The target is a DUF1877 domain-containing protein from Cardiobacterium, and the sequence shown may be just one domain of it.

Target sequence: MSCLGVHFALNADDMAELRQTDLHDEEALQNYLANLEARYLGEEGGEHSAESAKAWDAMHRLLTDGRLEYQNGEYPLNHAVIGGEILIGGGEDDTYIISLKTPAQVQDIAQALMTIDEETLRRRYFALDEKAYGYPLSEDDCDYVWDWFQNVRDFYQRAAAANRHVIFTVDQ

The starting minibinder has 63 residues and three helices: GEPVSLKSVFYAIEKRLKEGEDIDDVIEDYSERLSLVDNPREREYAEDKIRELYEKYGGDYNV

The two are predicted to dock like this:
């Protein structure tokens, strides 16, 4: 099953519930995420969330050193997608990756993302190792990644303005 | 174009299936929206997800 990425800027109640949820209990994890998705993607119309679909993999690589690893690259850009506090996702049988960014980290990430323009992202995209990336490099894929990047960059501005914790989630 | 939220689409589909609606009818209701997905990796995800849903909800109803 291919993976779809989503960022959420959690309100205080949802952040508190996350910390009380046993993320290794698959039913508890799925219930928490389903409720979050229904409200943040549906009812709120995306004000406090950002989808990145299939672009999250490339996005992390382009914001770091080209590899998809939890600790590669440099702060704060390496926290924008999969980096940060890894709440779940390091285990072989884990069905989700969830990484957490504090409000202070969100401020730093939001500022750093504003330094990434289309020319920079495109240059880094075509510098990827195609074998390691696992998908053919092309103008269409680059445009796809740039479009979703703008969504994530704009989201981080809203999350920073709201002084919220952010989680990145992706199902495996 | 405007991206299709595959997470929202499939969340809605599975909710209706859990409520007992016929899978052919539910998938048909979303077929136009799903046809707007032009990214190859997203199309593959959608096809795989539909296959998974038919395996989960569809097999017994046709026997």
């Amino acid at each position: 099953m291919s993976c779809l990425g989503v960022h959420f800027a959690l309100n205080a109640d949802d952040m508190a519930e996350l910390r009380q949820t046993d993320l290794h209990d698959e039913e508890a994890l799925q219930n928490y995420l389903a409720n979050l998705e229904a409200r943040y993607l549906g009812e709120e119309g995306g004000e406090h969330s950002a989808e990145s679909a299939k672009a999250w993999d490339a996005m992390h690589r382009l914001l770091t050193d080209g590899r998809l690893e939890y600790q590669n690259g440099e702060y704060p850009l390496n926290h924008a997608v999969i980096g940060g506090e890894i709440l779940i996702g390091g285990g072989e049988d884990d069905t989700y990756i969830i990484s957490l960014k504090t409000p202070a980290q969100v401020q730093d990430i939001a500022q750093a993302l504003m330094t990434i323009d289309e020319e920079t992202l495109r240059r880094r995209y075509f510098a990827l190792d195609e074998k390691a990336y696992g998908y053919p490099l092309s103008e269409d894929d680059c445009d796809y990644v740039w479009d979703w990047f703008q969504n994530v960059r704009d989201f981080y501005q809203r999350a920073a303005a709201a002084n919220r914790h952010v989680i990145f989630t992706v199902d495996q | 174009g405007e991206p299709v939220s595959l997470k929202s689409v499939f969340y809605a589909i599975e909710k209706r299936l859990k409520e007992g609606e016929d899978i052919d009818d539910v998938i048909e209701d979303y077929s136009e929206r799903l046809s707007l997905v032009d990214n190859p990796r997203e199309r593959e995800y959608a096809e795989d997800k539909i296959r998974e849903l038919y395996e989960k909800y569809g097999g017994d109803y046709n026997v």

The site is a patchwork of helices, strands and loops. It offers acidic side chains (E37, E51, D141), aromatic rings (Y133, Y135, Y144, W148) and small nonpolar groups (L4, V6, A38), which the binder meets with its opening loop and its first and third helices. All structures and binding effects here are computed predictions, not measurements. Each design is compared with the reference, the best design so far, which at first is the starting one.

We begin with L6Y, R41E and E42Q. The binder's L6 grazes the target's L4 and E51. Its R41 lies against target K54 and Y135, hydrogen-bonds to Y133 and forms a salt bridge with D141, while its E42 rests on and hydrogen-bonds to target Y144. Would this design outcompete the reference? No, it is predicted to lose by a wide margin, and no reliable pose emerges. An acid at position 41 could repel the target's D141, though any of the three replacements may contribute.

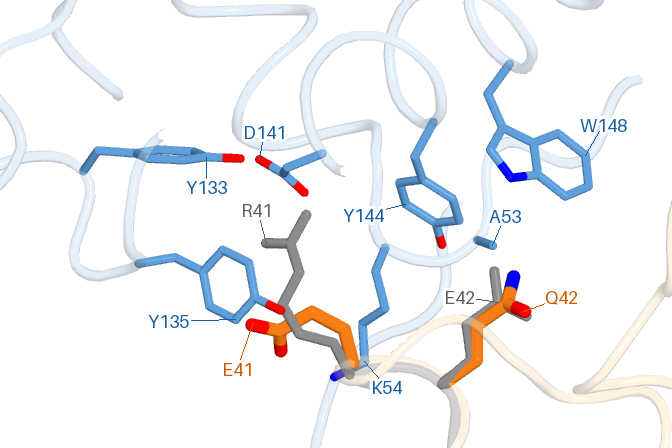
R41E and E42Q, laid onto the reference's pose near target D141 and Y144, with old side chains gray, new ones orange and target residues blue. These views use one predicted model apiece and draw its polar contacts as dashes; the text counts only contacts that most of the models share.

Next come N39S and K49F. The binder's N39, in the loop before helix 3, leans on target Y144, while its K49 has no lasting contact. Is the pair predicted to strengthen or weaken binding? To weaken it greatly, leaving the binder's placement uncertain. Serine may cover the ring less well or alter the start of the helix, but the contacts alone do not explain so large a drop.

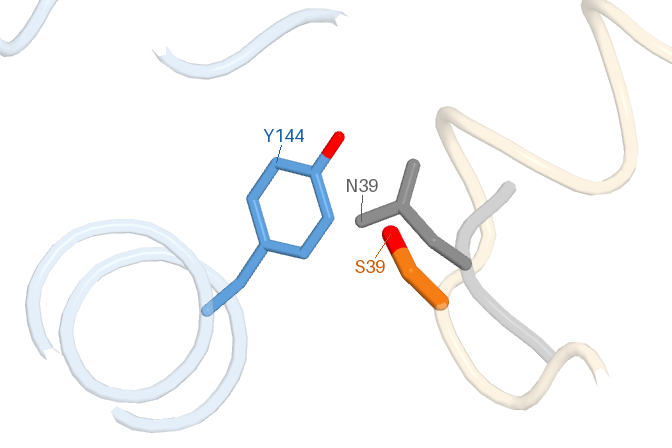
N39S beside the target's Y144.

Consider L6R, S8L and E52Y, at binder positions that only brush the target: L6 at L4 and E51, S8 at L41 and E51, and E52 at M1. Assuming this design were built, would it beat the reference? Probably not; it is predicted to fall far short, with no dependable pose. All three side chains grow, so crowding is one possible cause.

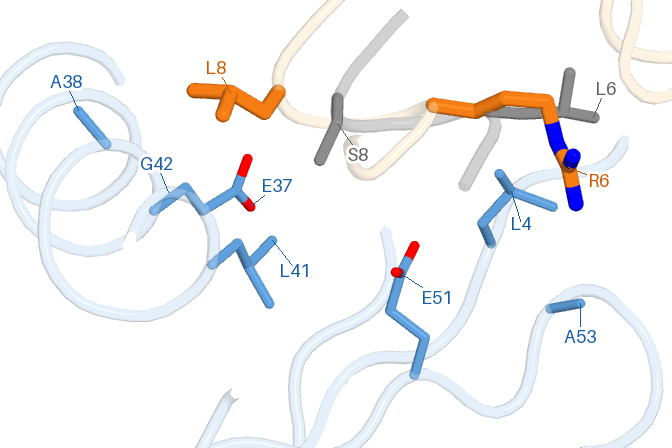
S8L and L6R near target L4, L41 and E51.

L6N and R41S alter the binder leucine that skims target L4 and E51 and the arginine that reaches K54, Y133, Y135 and D141. Would you expect them to help the binder engage? No, they are predicted to hinder it. Binder N6 keeps the light touch, but S41 retains only target K54. Elsewhere, binder P3 meets target D147, and the backbone of binder K7 and S8 hydrogen-bonds to target E51. These gains apparently do not offset the cost of the pair, which could come from either position.

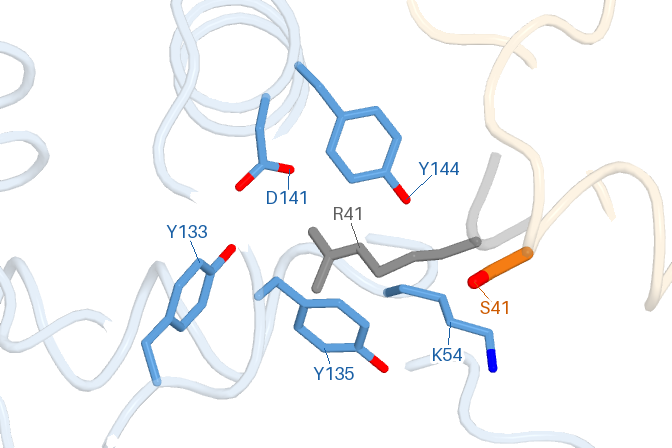
R41S with target K54, Y133, Y135, D141 and Y144.

Now take K7V, N39S and E52K. The binder's K7 lies across target L4 and V6 and pairs with E37; its N39 touches target Y144, and its E52 grazes target M1. Would this design outcompete the reference? No, it is predicted to lose heavily, and its pose is unresolved. Valine has neither the reach nor the charge to pair with target E37, a plausible cost, although N39S was also part of an earlier loss.

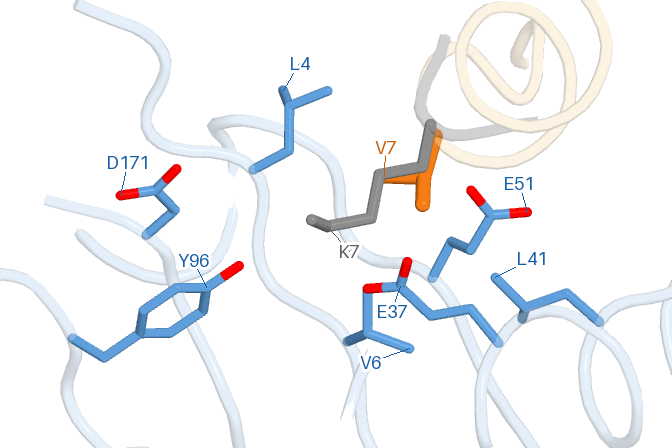
K7V near target L4, V6, E37 and E51.

E42N and E52D each shorten a binder glutamate, the first hydrogen-bonded to target Y144 and the second just reaching target M1. Should predicted binding strengthen or weaken? It weakens, and the model cannot place the binder with confidence. Asparagine is shorter and uncharged, so it may be a poorer partner for the tyrosine. Both new residues also suit a helix less well than glutamate.

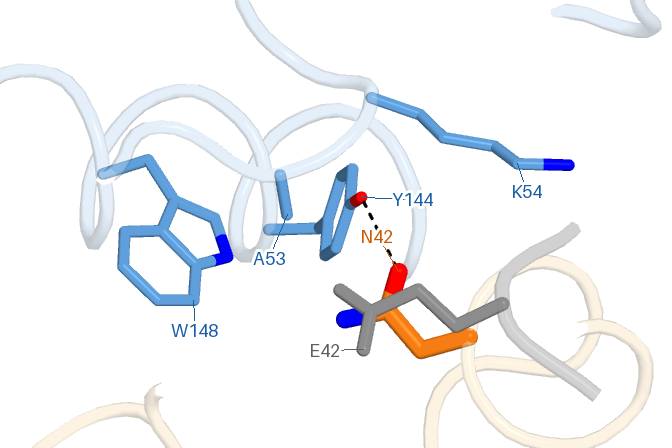
E42N near target A53, K54, Y144 and W148.

N39D and P40V sit where the binder's third helix begins, with N39 against target Y144 and P40 lightly touching target Y135. If built, would this design beat the reference? Probably not; predicted binding is much poorer, with no settled pose. Proline often suits the first turn of a helix, so valine might disturb the local shape, but the two replacements are not separated here.

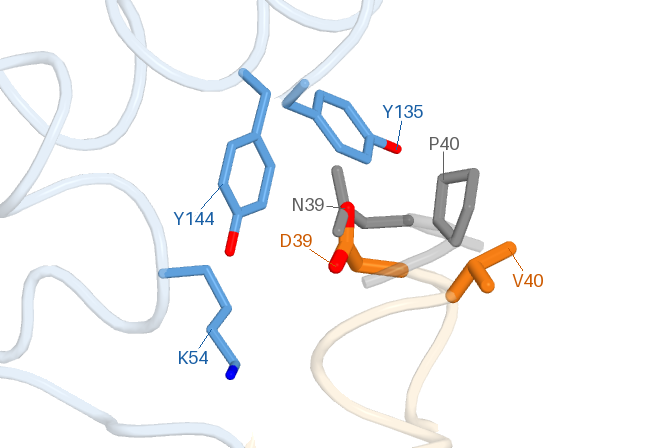
N39D and P40V near target K54, Y135 and Y144.

Then come R33K and R41A. The binder's R33, on helix 2, makes no regular contact, whereas its R41 engages target K54, Y133, Y135 and D141. Would you expect the pair to help? Yes, it is predicted to help, and it becomes the reference. Binder K33 still has no steady partner, and A41 touches only target K54, but the pose shifts. Binder P3 gains target D147, binder S5 trades its hydrogen bond to target E51 for a simple contact, and the backbone of binder L6 now bonds to E51. The new seating may account for the gain, though neither replacement can claim it alone. The salt bridge to target D141 appears dispensable.

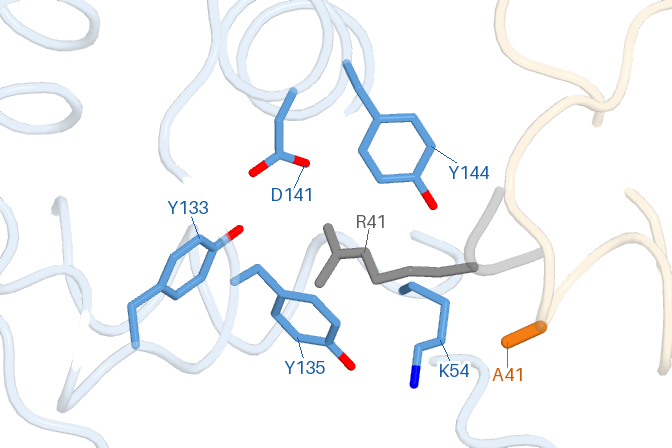
R41A with target K54, Y133, Y135, D141 and Y144.

On this reference come S5Y and K7R. The binder's S5 touches target E51. Its K7 lies against target V6, L41 and E51, pairs with E37 and bonds to E51 through its backbone. Would this design outcompete the reference? Plausibly not; the predictions look evenly matched, so the reference stays.

Binder Y5 spreads over target E44, G45, E51 and W148, while R7 keeps the salt bridge and adds a hydrogen bond to the backbone of target L4. Binder S8 gains target G42 and binder A12 gains E43, but binder P3 loses D147, and binder Y11 loses L41 and its bond to E37. Gains and losses may cancel.

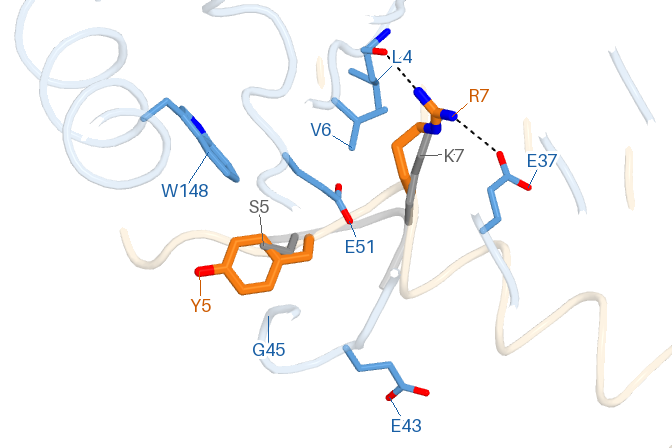
K7R and S5Y near target L4, E37, G45, E51 and W148.

K7A and S8T replace the binder lysine paired with target E37 and the serine that hydrogen-bonds to target E51 through both backbone and side chain. Are they predicted to strengthen or weaken binding? To weaken it sharply, with no trustworthy pose. Alanine cannot form the salt bridge, and threonine's extra methyl group may crowd a close approach to target E51.

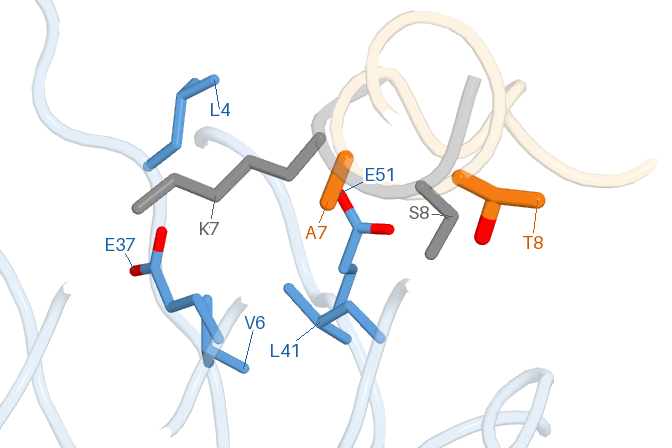
K7A and S8T, laid onto the reference's pose near target V6, E37 and E51.

Now consider Y11F, E42Y and Y45F. The binder's Y11 hydrogen-bonds to target E37 and covers A38 and L41. Its E42 sits against target A53 and bonds to Y144, and its Y45 rests on target S2 and L4. Assuming it were built, would this design win? Probably not; it is predicted to trail far behind, without a clear pose. Phenylalanine lacks the hydroxyl for bonding to target E37, and a ring at position 42 may fit poorly where the glutamate sat.

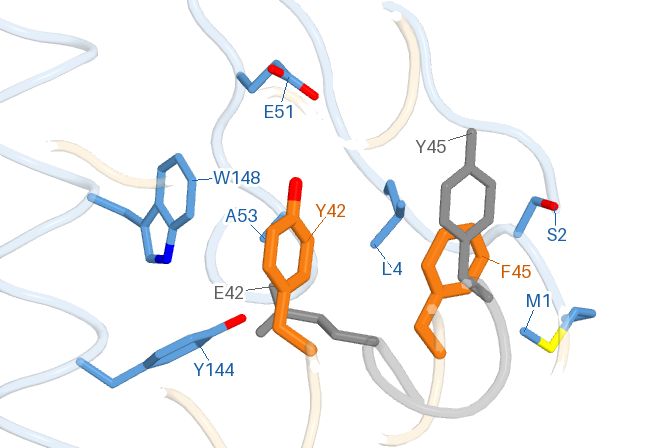
E42Y and Y45F near target S2, L4, A53 and Y144.

S8D, N39D and E42Y change the binder serine bonded to target E51, the asparagine now just brushing target K54 and Y144, and the glutamate bonded to Y144. Would you expect them to aid engagement? No, they are predicted to hinder it badly, and the placement is uncertain. Aspartate at position 8 would bring a negative charge to target E51, and position 42 again loses its glutamate; either could matter.

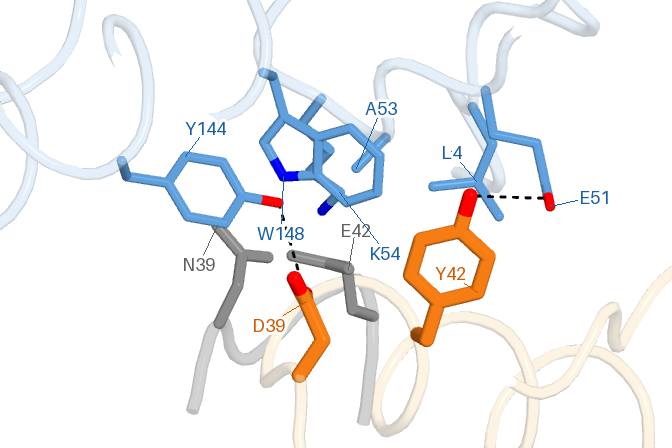
E42Y and N39D near target A53, K54, Y144 and W148.

Next are P3A, L6N and E42A. The binder's P3 nestles against target D147 and W148, its L6 backbone bonds to target E51, and its E42 meets target A53 and Y144. Would this design outcompete the reference? No, it is predicted to lose by a long way, and no convincing pose appears. Alanine offers the target's W148 less surface than proline and cannot bond to Y144 through its side chain, so several small anchors may loosen together.

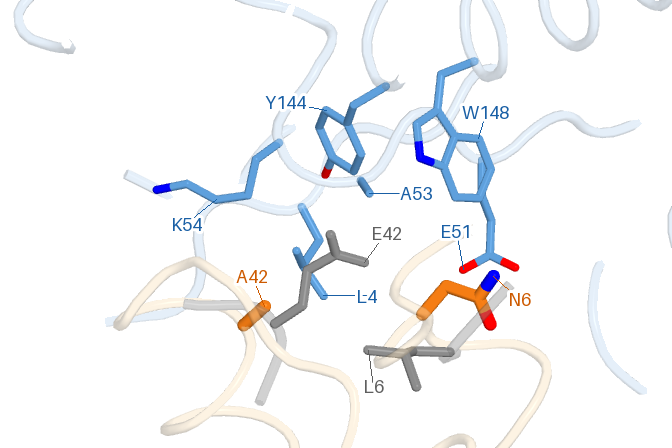
E42A and L6N near target L4, E51, A53 and Y144.

Take L6Q, K7E and A41V. Binder L6 and K7 both hold target E51 through their backbone, K7 also pairs with target E37, and binder A41 touches target K54. Does predicted binding strengthen or weaken? It weakens greatly, with the pose left in doubt. The charge reversal at position 7 is a natural suspect, since it would put an acid beside the target's E37 and E51.

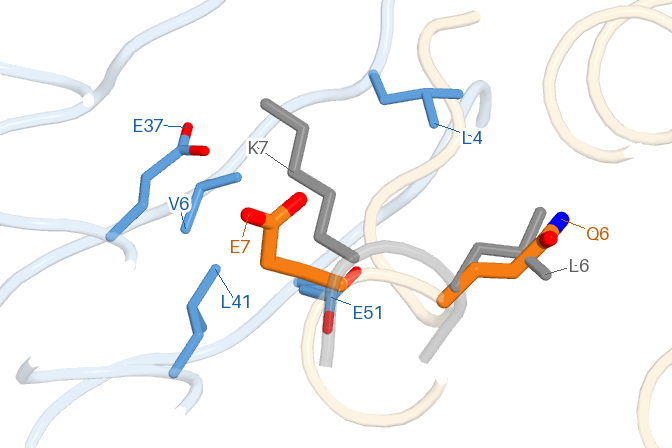
K7E and L6Q, laid onto the reference's pose near target L4, E37 and E51.

P3Y, L6A and Y11R alter the binder proline against target W148 and D147, the leucine whose backbone bonds to target E51, and the tyrosine over target E37, A38 and L41. If built, would this design beat the reference? Probably not; it is predicted to be far weaker, with no reliable placement. Every design that replaces binder L6 has lost. Its side chain makes little contact with the target, so it may instead support the binder's own shape, though it never changes alone.

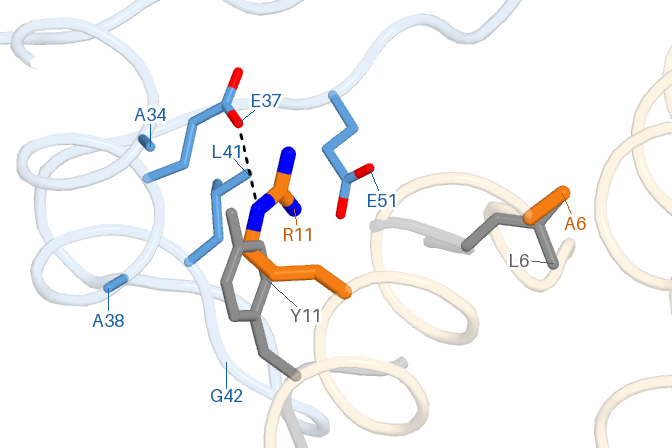
Y11R and L6A near target E37, A38, L41 and E51.

Now come E2K, S5Y and A41R. The binder's E2 has no steady partner, its S5 touches target E51, and its A41 touches target K54. Would you expect these to help? Yes, they are predicted to help, and this design becomes the reference.

Binder K2 forms a salt bridge with target E44, and Y5 covers target E44, G45, E51 and W148. The restored R41 touches target K54 and regains Y135 and the bridge to D141. As the pose shifts, binder S8 bonds to the backbone of target G42 and binder Y30 to target E43, while binder P3 loses D147, and binder Y11 loses L41 and its bond to E37. Swapping an acid for a base beside an acidic loop plausibly helps, but the credit belongs to the set, as S5Y with K7R only broke even.

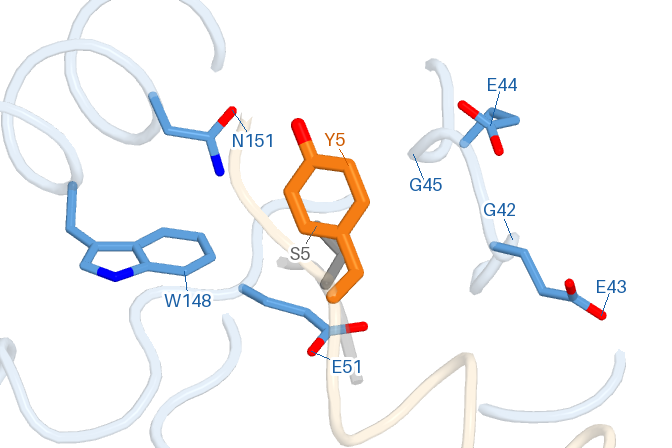
S5Y near target G42, E43, E44, G45, E51 and W148.

Consider K33T and N39D. In the current pose the binder's K33 forms salt bridges with target E43 and E44, and its N39 leans on target Y144. Would this design outcompete the reference? Plausibly not; predicted binding is about even, and the reference stays. Binder T33 has no lasting contact, D39 keeps target Y144 but sits near the like-charged D141, and binder E42 loses a hydrogen bond to target W148. The contacts do not explain why this costs so little. The tie does suggest that N39D need not have caused the earlier losses that included it.

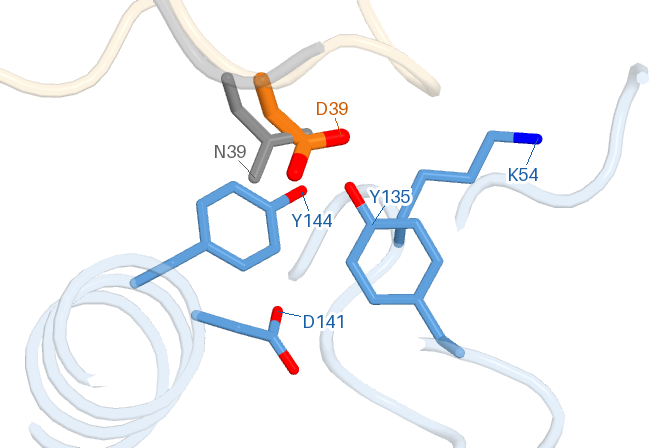
N39D near target K54, Y135, D141 and Y144.

The best design overall is therefore the one made with E2K, S5Y and A41R. It differs from the start by E2K, S5Y and R33K, has a confidently modelled interface and is predicted to bind far better.

Final sequence: GKPVYLKSVFYAIEKRLKEGEDIDDVIEDYSEKLSLVDNPREREYAEDKIRELYEKYGGDYNV

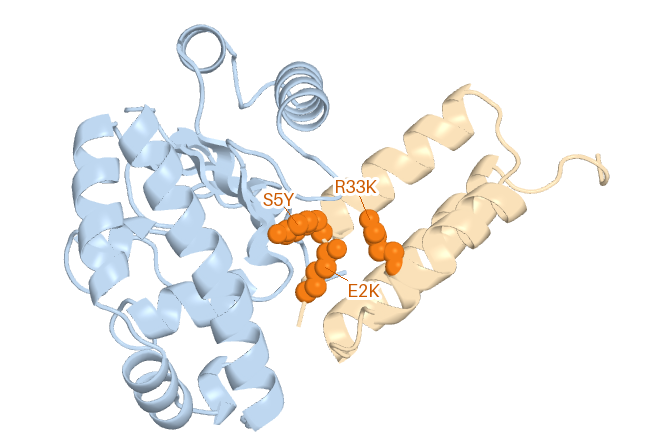
The final complex, with the target pale blue, the binder pale orange and side chains that differ from the start as orange spheres.

The predictions favor a binder whose first helix begins close against the target's E51, held by backbone hydrogen bonds from positions 6 to 8. There they favor leucine at 6, a long basic side chain at 7 to pair with target E37, and a small serine at 8. The target's acidic loop is best met by lysine at binder position 2 and tyrosine at 5, which joins proline at 3 against target W148. Lysine at 33 adds salt bridges that seem optional.

Further along, they favor keeping the binder's tyrosines at 11 and 45, over target A38 and L4, and its glutamate at 42, bonded to target Y144. Position 41 is more flexible, with arginine and alanine each appearing in an improved design. They disfavor acids at binder positions 7, 8 and 41, short nonpolar side chains at 7, added bulk at 8, and replacing L6 or E42. Because the replacements always come in groups, these preferences are inferences from recurring patterns.